The target is a LexA family protein from Bacillales.

Target sequence: MTMYYNFRRPSRAERVMAQEEEILLIIKDYYSKKGYSPTVREIAKKSQVSSTSTVLRYLNRLQDKGKISWETKMPRTIKVNTNII

Starting antibody Fv, with heavy (HC) and light (LC) chains each numbered sequentially: VH: EVQLQESGPSLVKPSQTLSLTCSVTGDFDPDDRWSWIRKFPGNKLEYMGYIQAGDKTYYHPSLKSRISITRDTSKNQYYLQLNSVTTEDTATYYCASSGLDVWGAGTTVTVSS VL: DIVLTQSPATLSVTPGDSVSLSCRASQSVDLFLHWYQQKSHESPRLLIKYANRLESGIPSRFSGSGSGTDFTLSINSVETEDFGMYFCQQDDNLPYTFGGGTKLEIK

All structures and binding effects described here come from computation rather than measurement.

## HC Gly99 to Asn

The first candidate changes HC glycine 99, which grazes target Ser32 and Lys33, to asparagine. It is predicted to match the starting design, which remains the reference, the best design so far. Asn99 hydrogen-bonds to target Asp29 and the Lys33 backbone, and HC Asp32 takes over the Lys33 salt bridge from HC Asp101. HC Gln52 loses target Gly35, however, so gains and losses may cancel.

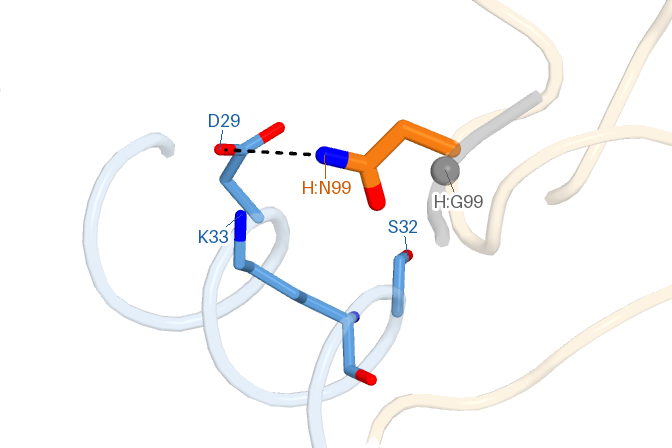
HC glycine 99 (gray) to asparagine (orange), with target Asp29, Ser32 and Lys33 in blue. Dashes in these pictures mark polar contacts in a single prediction; a bond that most other predictions lack is treated as absent in the text.

## LC Arg53 to Gln

LC arginine 53, which forms a salt bridge with target Glu21, is changed to glutamine. In short, much worse binding is expected. The candidate cannot be placed reliably on the target, suggesting that a neutral amide is no substitute for the positive charge.

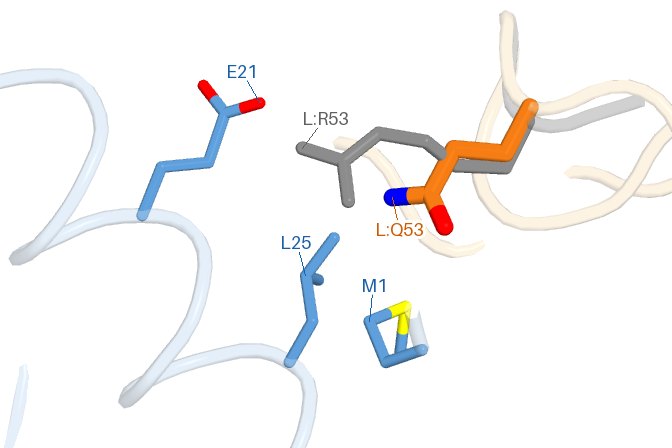
LC arginine 53 to glutamine, overlaid on the reference pose, with target Met1, Glu21 and Leu25.

## LC Leu31 to Gln

Changing LC leucine 31 to glutamine alters a side chain resting against target Glu21. Against the reference, predicted binding is far weaker. No dependable binding mode emerges, perhaps because this contact needs a nonpolar surface against the glutamate's carbon chain.

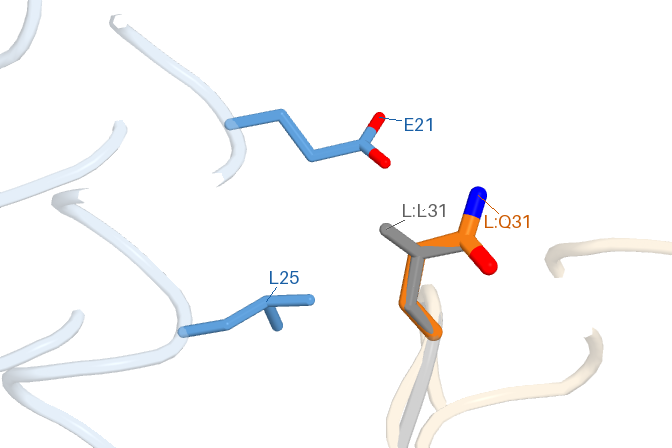
LC leucine 31 to glutamine, overlaid on the reference pose, with target Glu21 and Leu25.

## HC Gln52 to Lys

HC glutamine 52, which lies against target Gly35 and hydrogen-bonds to its backbone, becomes lysine. The candidate is computed to underperform the reference by a wide margin. Its placement is uncertain, but lysine may disrupt that bond while bringing positive charge near target Lys34.

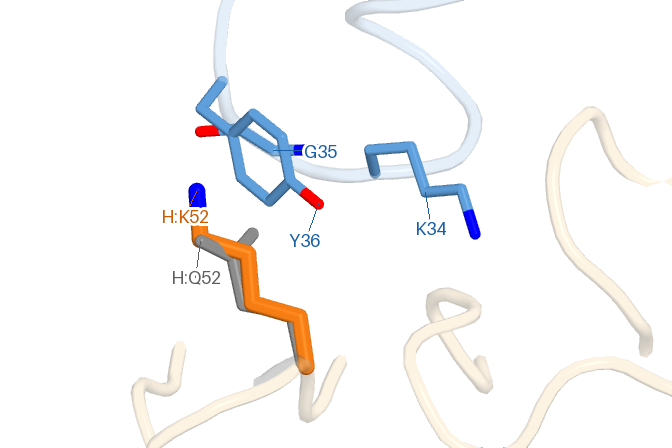
HC glutamine 52 to lysine, overlaid on the reference pose, with target Lys34, Gly35 and Tyr36.

## HC Asp101 to Gly

HC aspartate 101, a salt-bridge partner of target Lys33, is changed to glycine. The prediction is much poorer binding. With no well-defined complex to inspect, the lost charge and a more flexible loop are both plausible causes.

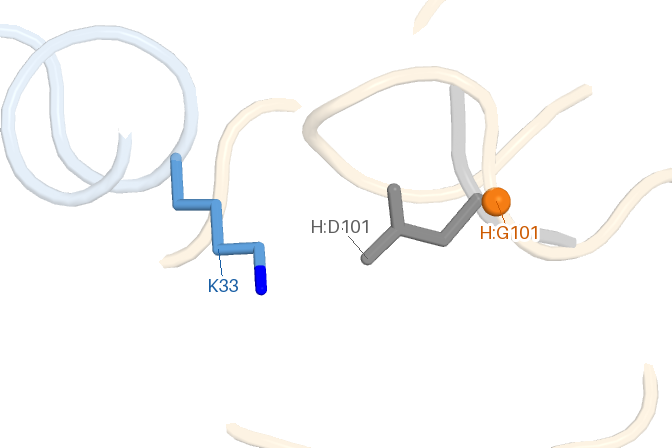
HC aspartate 101 to glycine, overlaid on the reference pose, with target Lys33.

## LC Asp92 to Ala

LC aspartate 92, in marginal contact with target Lys28 and Thr82, becomes alanine. Modelled binding is stronger, and this candidate becomes the reference. Ala92 only brushes target Thr82 and Ile84, but LC Phe32 now meets Thr82 and LC Asp91 gains a salt bridge with target Lys28. The smaller side chain probably lets these neighbours settle against the target.

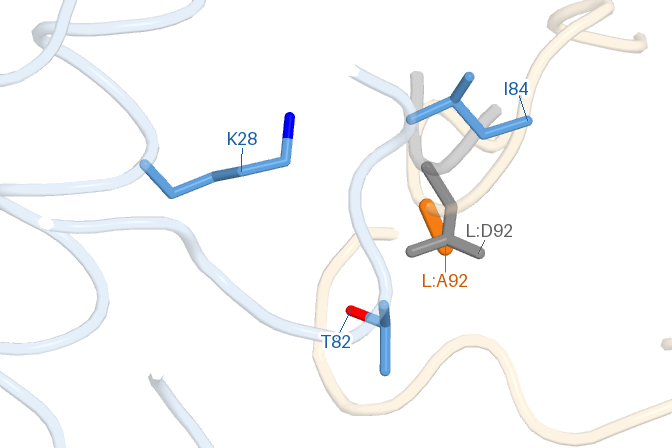
LC aspartate 92 to alanine, with target Lys28, Thr82 and Ile84.

## LC Asp91 to Trp

LC aspartate 91, which holds target Lys28 through a backbone hydrogen bond and that salt bridge, is changed to tryptophan. The candidate is predicted to fall far short of the reference. No trustworthy arrangement is found; the bulky ring cannot form the salt bridge and may crowd the target helix.

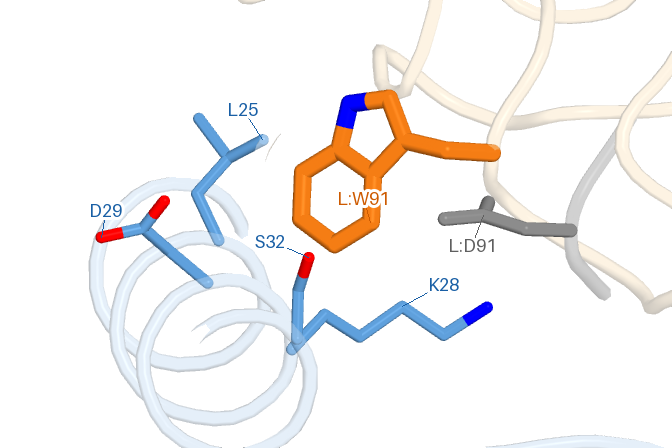
LC aspartate 91 to tryptophan, with target Leu25, Lys28, Asp29 and Ser32.

## LC Ala92 to Gln

Changing LC alanine 92 to glutamine revisits the residue that skims target Thr82 and Ile84. The expected result is worse binding, so alanine stays. Gln92 makes only glancing contact with target Lys28 and Asn81 through Asn83, and the contacts gained by LC Phe32 and Asp91 disappear. Because glutamine is neutral, alanine's advantage seems to involve size and not simply the removal of charge.

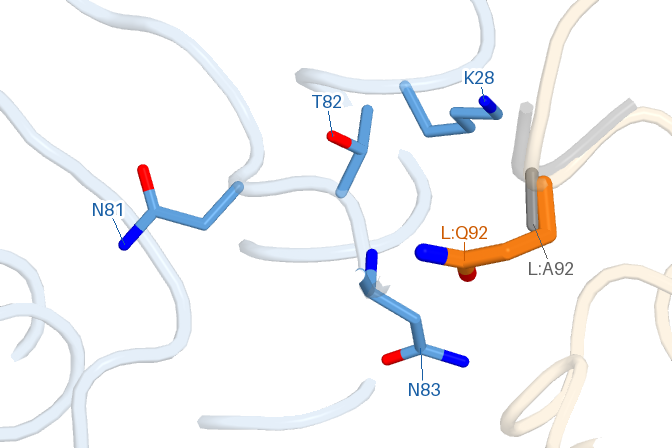
LC alanine 92 to glutamine, with target Lys28, Asn81, Thr82 and Asn83.

## LC Arg53 to Tyr

LC arginine 53, still paired with target Glu21, now becomes tyrosine. Relative to the reference, computed binding is far weaker. As with glutamine, no reliable complex forms in the model. Two dissimilar neutral replacements thus point to the charge as the important feature.

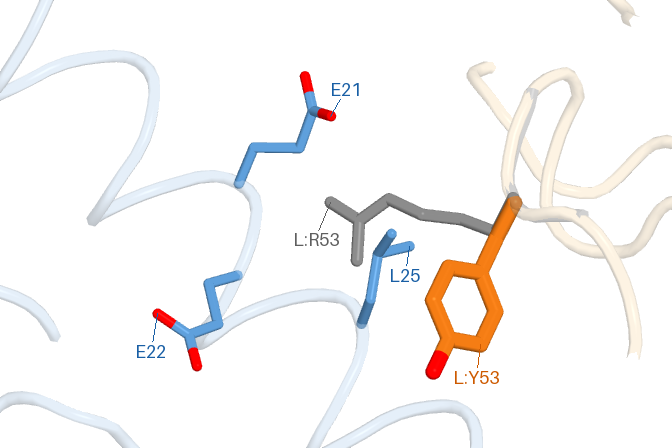
LC arginine 53 to tyrosine, overlaid on the reference pose, with target Glu21, Glu22 and Leu25.

## HC Ser98 to Gly

HC serine 98, which sits against target Lys33, is changed to glycine. The candidate is predicted to outperform the reference and succeeds it, carrying LC Ala92 forward. Gly98 only grazes target Ser32 and Lys33, and LC Phe32 loses a contact with target Leu24. The contacts do not explain the gain, although extra room or backbone freedom might.

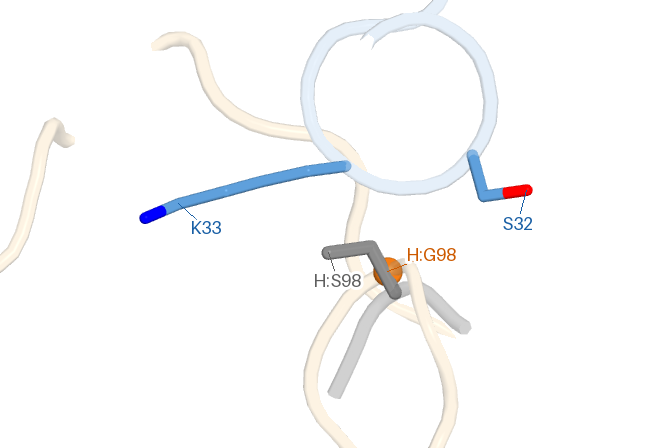
HC serine 98 to glycine, with target Ser32 and Lys33.

## LC Asn93 to Lys

LC asparagine 93, lightly touching target Thr82, Asn83 and Ile84, becomes lysine. Little change in binding is expected, and the reference stands. Lys93 finds no lasting partner, and HC Asp32 no longer rests against target Lys33. This peripheral LC side chain appears to contribute little.

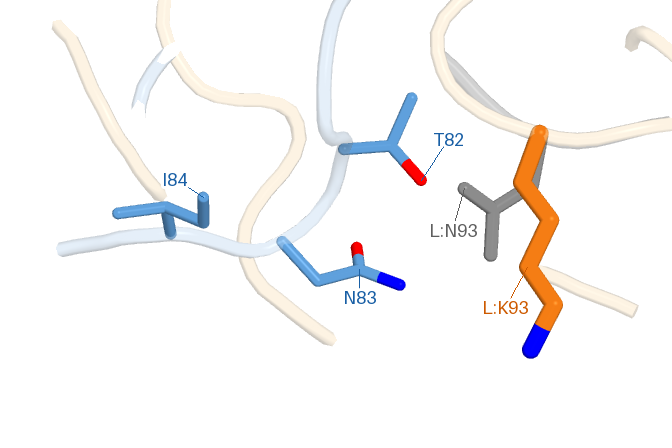
LC asparagine 93 to lysine, with target Thr82, Asn83 and Ile84.

## HC Phe28 to Ser

HC phenylalanine 28, which has no persistent target contact, is changed to serine. Predicted binding is about equivalent, so the replacement is not kept. Ser28 likewise makes no stable contact. Elsewhere, HC Gly99, HC Asp101 and LC Leu31 gain contacts while HC Asp32 loses one, apparently to little net effect.

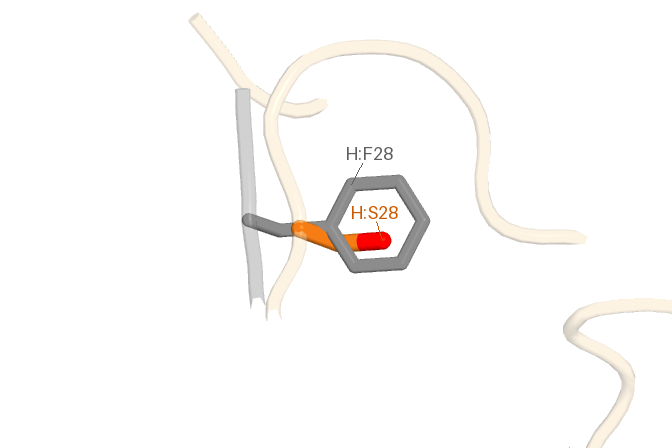
HC phenylalanine 28 to serine, with no target residue near enough to draw.

## LC Phe32 to Leu

LC phenylalanine 32, which lies across target Lys28, Val80 and Thr82, becomes leucine. The candidate is computed to underperform the reference. Leu32 reaches only Lys28, suggesting that it takes a broad ring to span the helix and adjacent loop. Other losses include the salt bridge from LC Asp30 to target Lys67, although HC Asp101 regains its bridge to target Lys33.

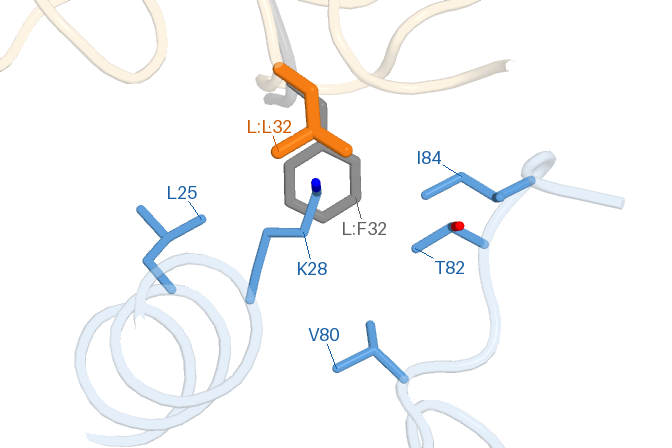
LC phenylalanine 32 to leucine, with target Leu25, Lys28, Val80, Thr82 and Ile84.

## LC Tyr50 to Asp

LC tyrosine 50 is changed to aspartate. The tyrosine covers target Leu25, Lys28 and Asp29, and hydrogen-bonds to both the side chain and backbone of Asp29. In brief, much worse binding is predicted. No credible placement results, probably because the ring's packing is lost and a negative charge faces target Asp29.

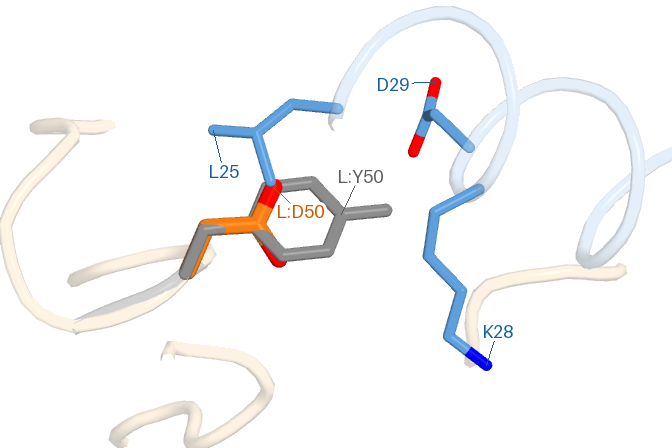
LC tyrosine 50 to aspartate, overlaid on the reference pose, with target Leu25, Lys28 and Asp29.

## LC Tyr50 to Phe

Changing LC tyrosine 50 to phenylalanine removes only the hydroxyl beside target Asp29. Modelled binding is roughly equivalent to the reference, which keeps tyrosine. Phe50 covers the same three target residues without the hydrogen bonds, so the ring seems to matter most. Other contacts also shift: LC Asp91 loses its salt bridge, while HC Asp101 pairs with target Lys33 but nears the like-charged target Asp29.

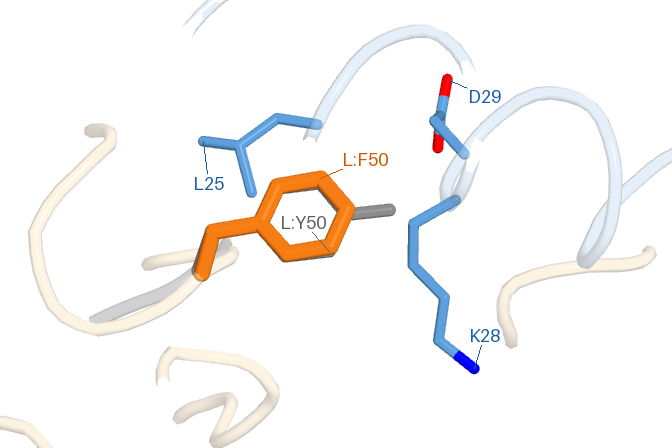
LC tyrosine 50 to phenylalanine, with target Leu25, Lys28 and Asp29.

## HC Arg33 to Glu

HC arginine 33, whose backbone hydrogen-bonds to that of target Lys33, becomes glutamate. The candidate is predicted to trail the reference by a large margin. It has no convincing binding mode, which a backbone contact alone does not explain. Charge reversal near HC Asp29 and Asp32 may unsettle the loop.

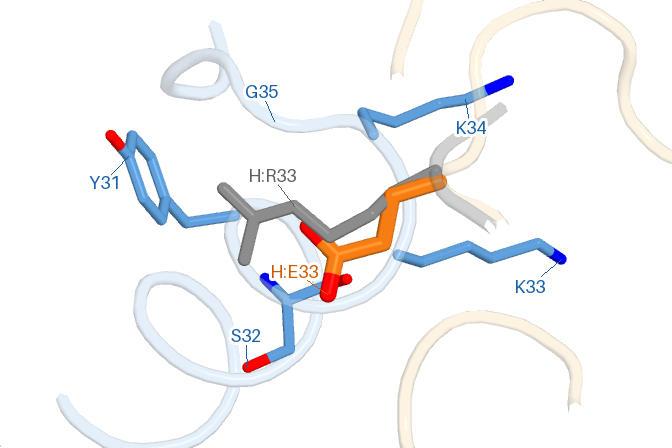
HC arginine 33 to glutamate, overlaid on the reference pose, with target Tyr31 through Gly35.

## What the predictions favor

The best design combines LC aspartate 92 to alanine with HC serine 98 to glycine. Its interface is confidently modelled, and its predicted binding is far better than that of the starting design.

Final sequence: VH: EVQLQESGPSLVKPSQTLSLTCSVTGDFDPDDRWSWIRKFPGNKLEYMGYIQAGDKTYYHPSLKSRISITRDTSKNQYYLQLNSVTTEDTATYYCASGGLDVWGAGTTVTVSS VL: DIVLTQSPATLSVTPGDSVSLSCRASQSVDLFLHWYQQKSHESPRLLIKYANRLESGIPSRFSGSGSGTDFTLSINSVETEDFGMYFCQQDANLPYTFGGGTKLEIK

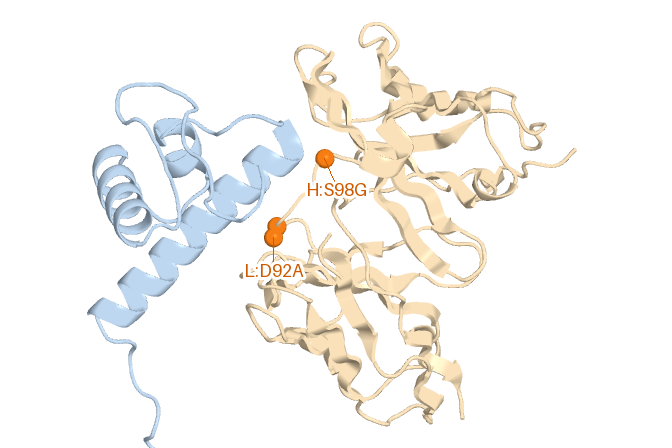
The final complex, with the target pale blue, the binder pale orange and the replaced residues as orange spheres.

Along the target helix, the predictions favor aromatic rings at LC 32 and LC 50, where either tyrosine or phenylalanine serves at the latter, and nonpolar leucine at LC 31. Complementary charges surround this core: LC Arg53 meets target Glu21 and Glu22, LC Asp91 meets target Lys28, and HC Asp29 and Asp32 meet target Lys34. LC Lys49 and Asp30 pair with target Asp29 and Lys67, respectively. Of these charged positions, only LC 53 and 91 are tested.

The predictions also favor keeping HC Gln52 against target Gly35, along with HC Arg33 and HC Asp101, although the latter's salt bridge is absent from the final model. Small residues suit LC 92 and HC 98, while LC 93 and HC 28 tolerate the replacements tried. The changes to avoid are neutralizing or reversing the tested charges at LC 53, LC 91, HC 33 and HC 101, removing either central ring, placing lysine at HC 52, and enlarging LC 92.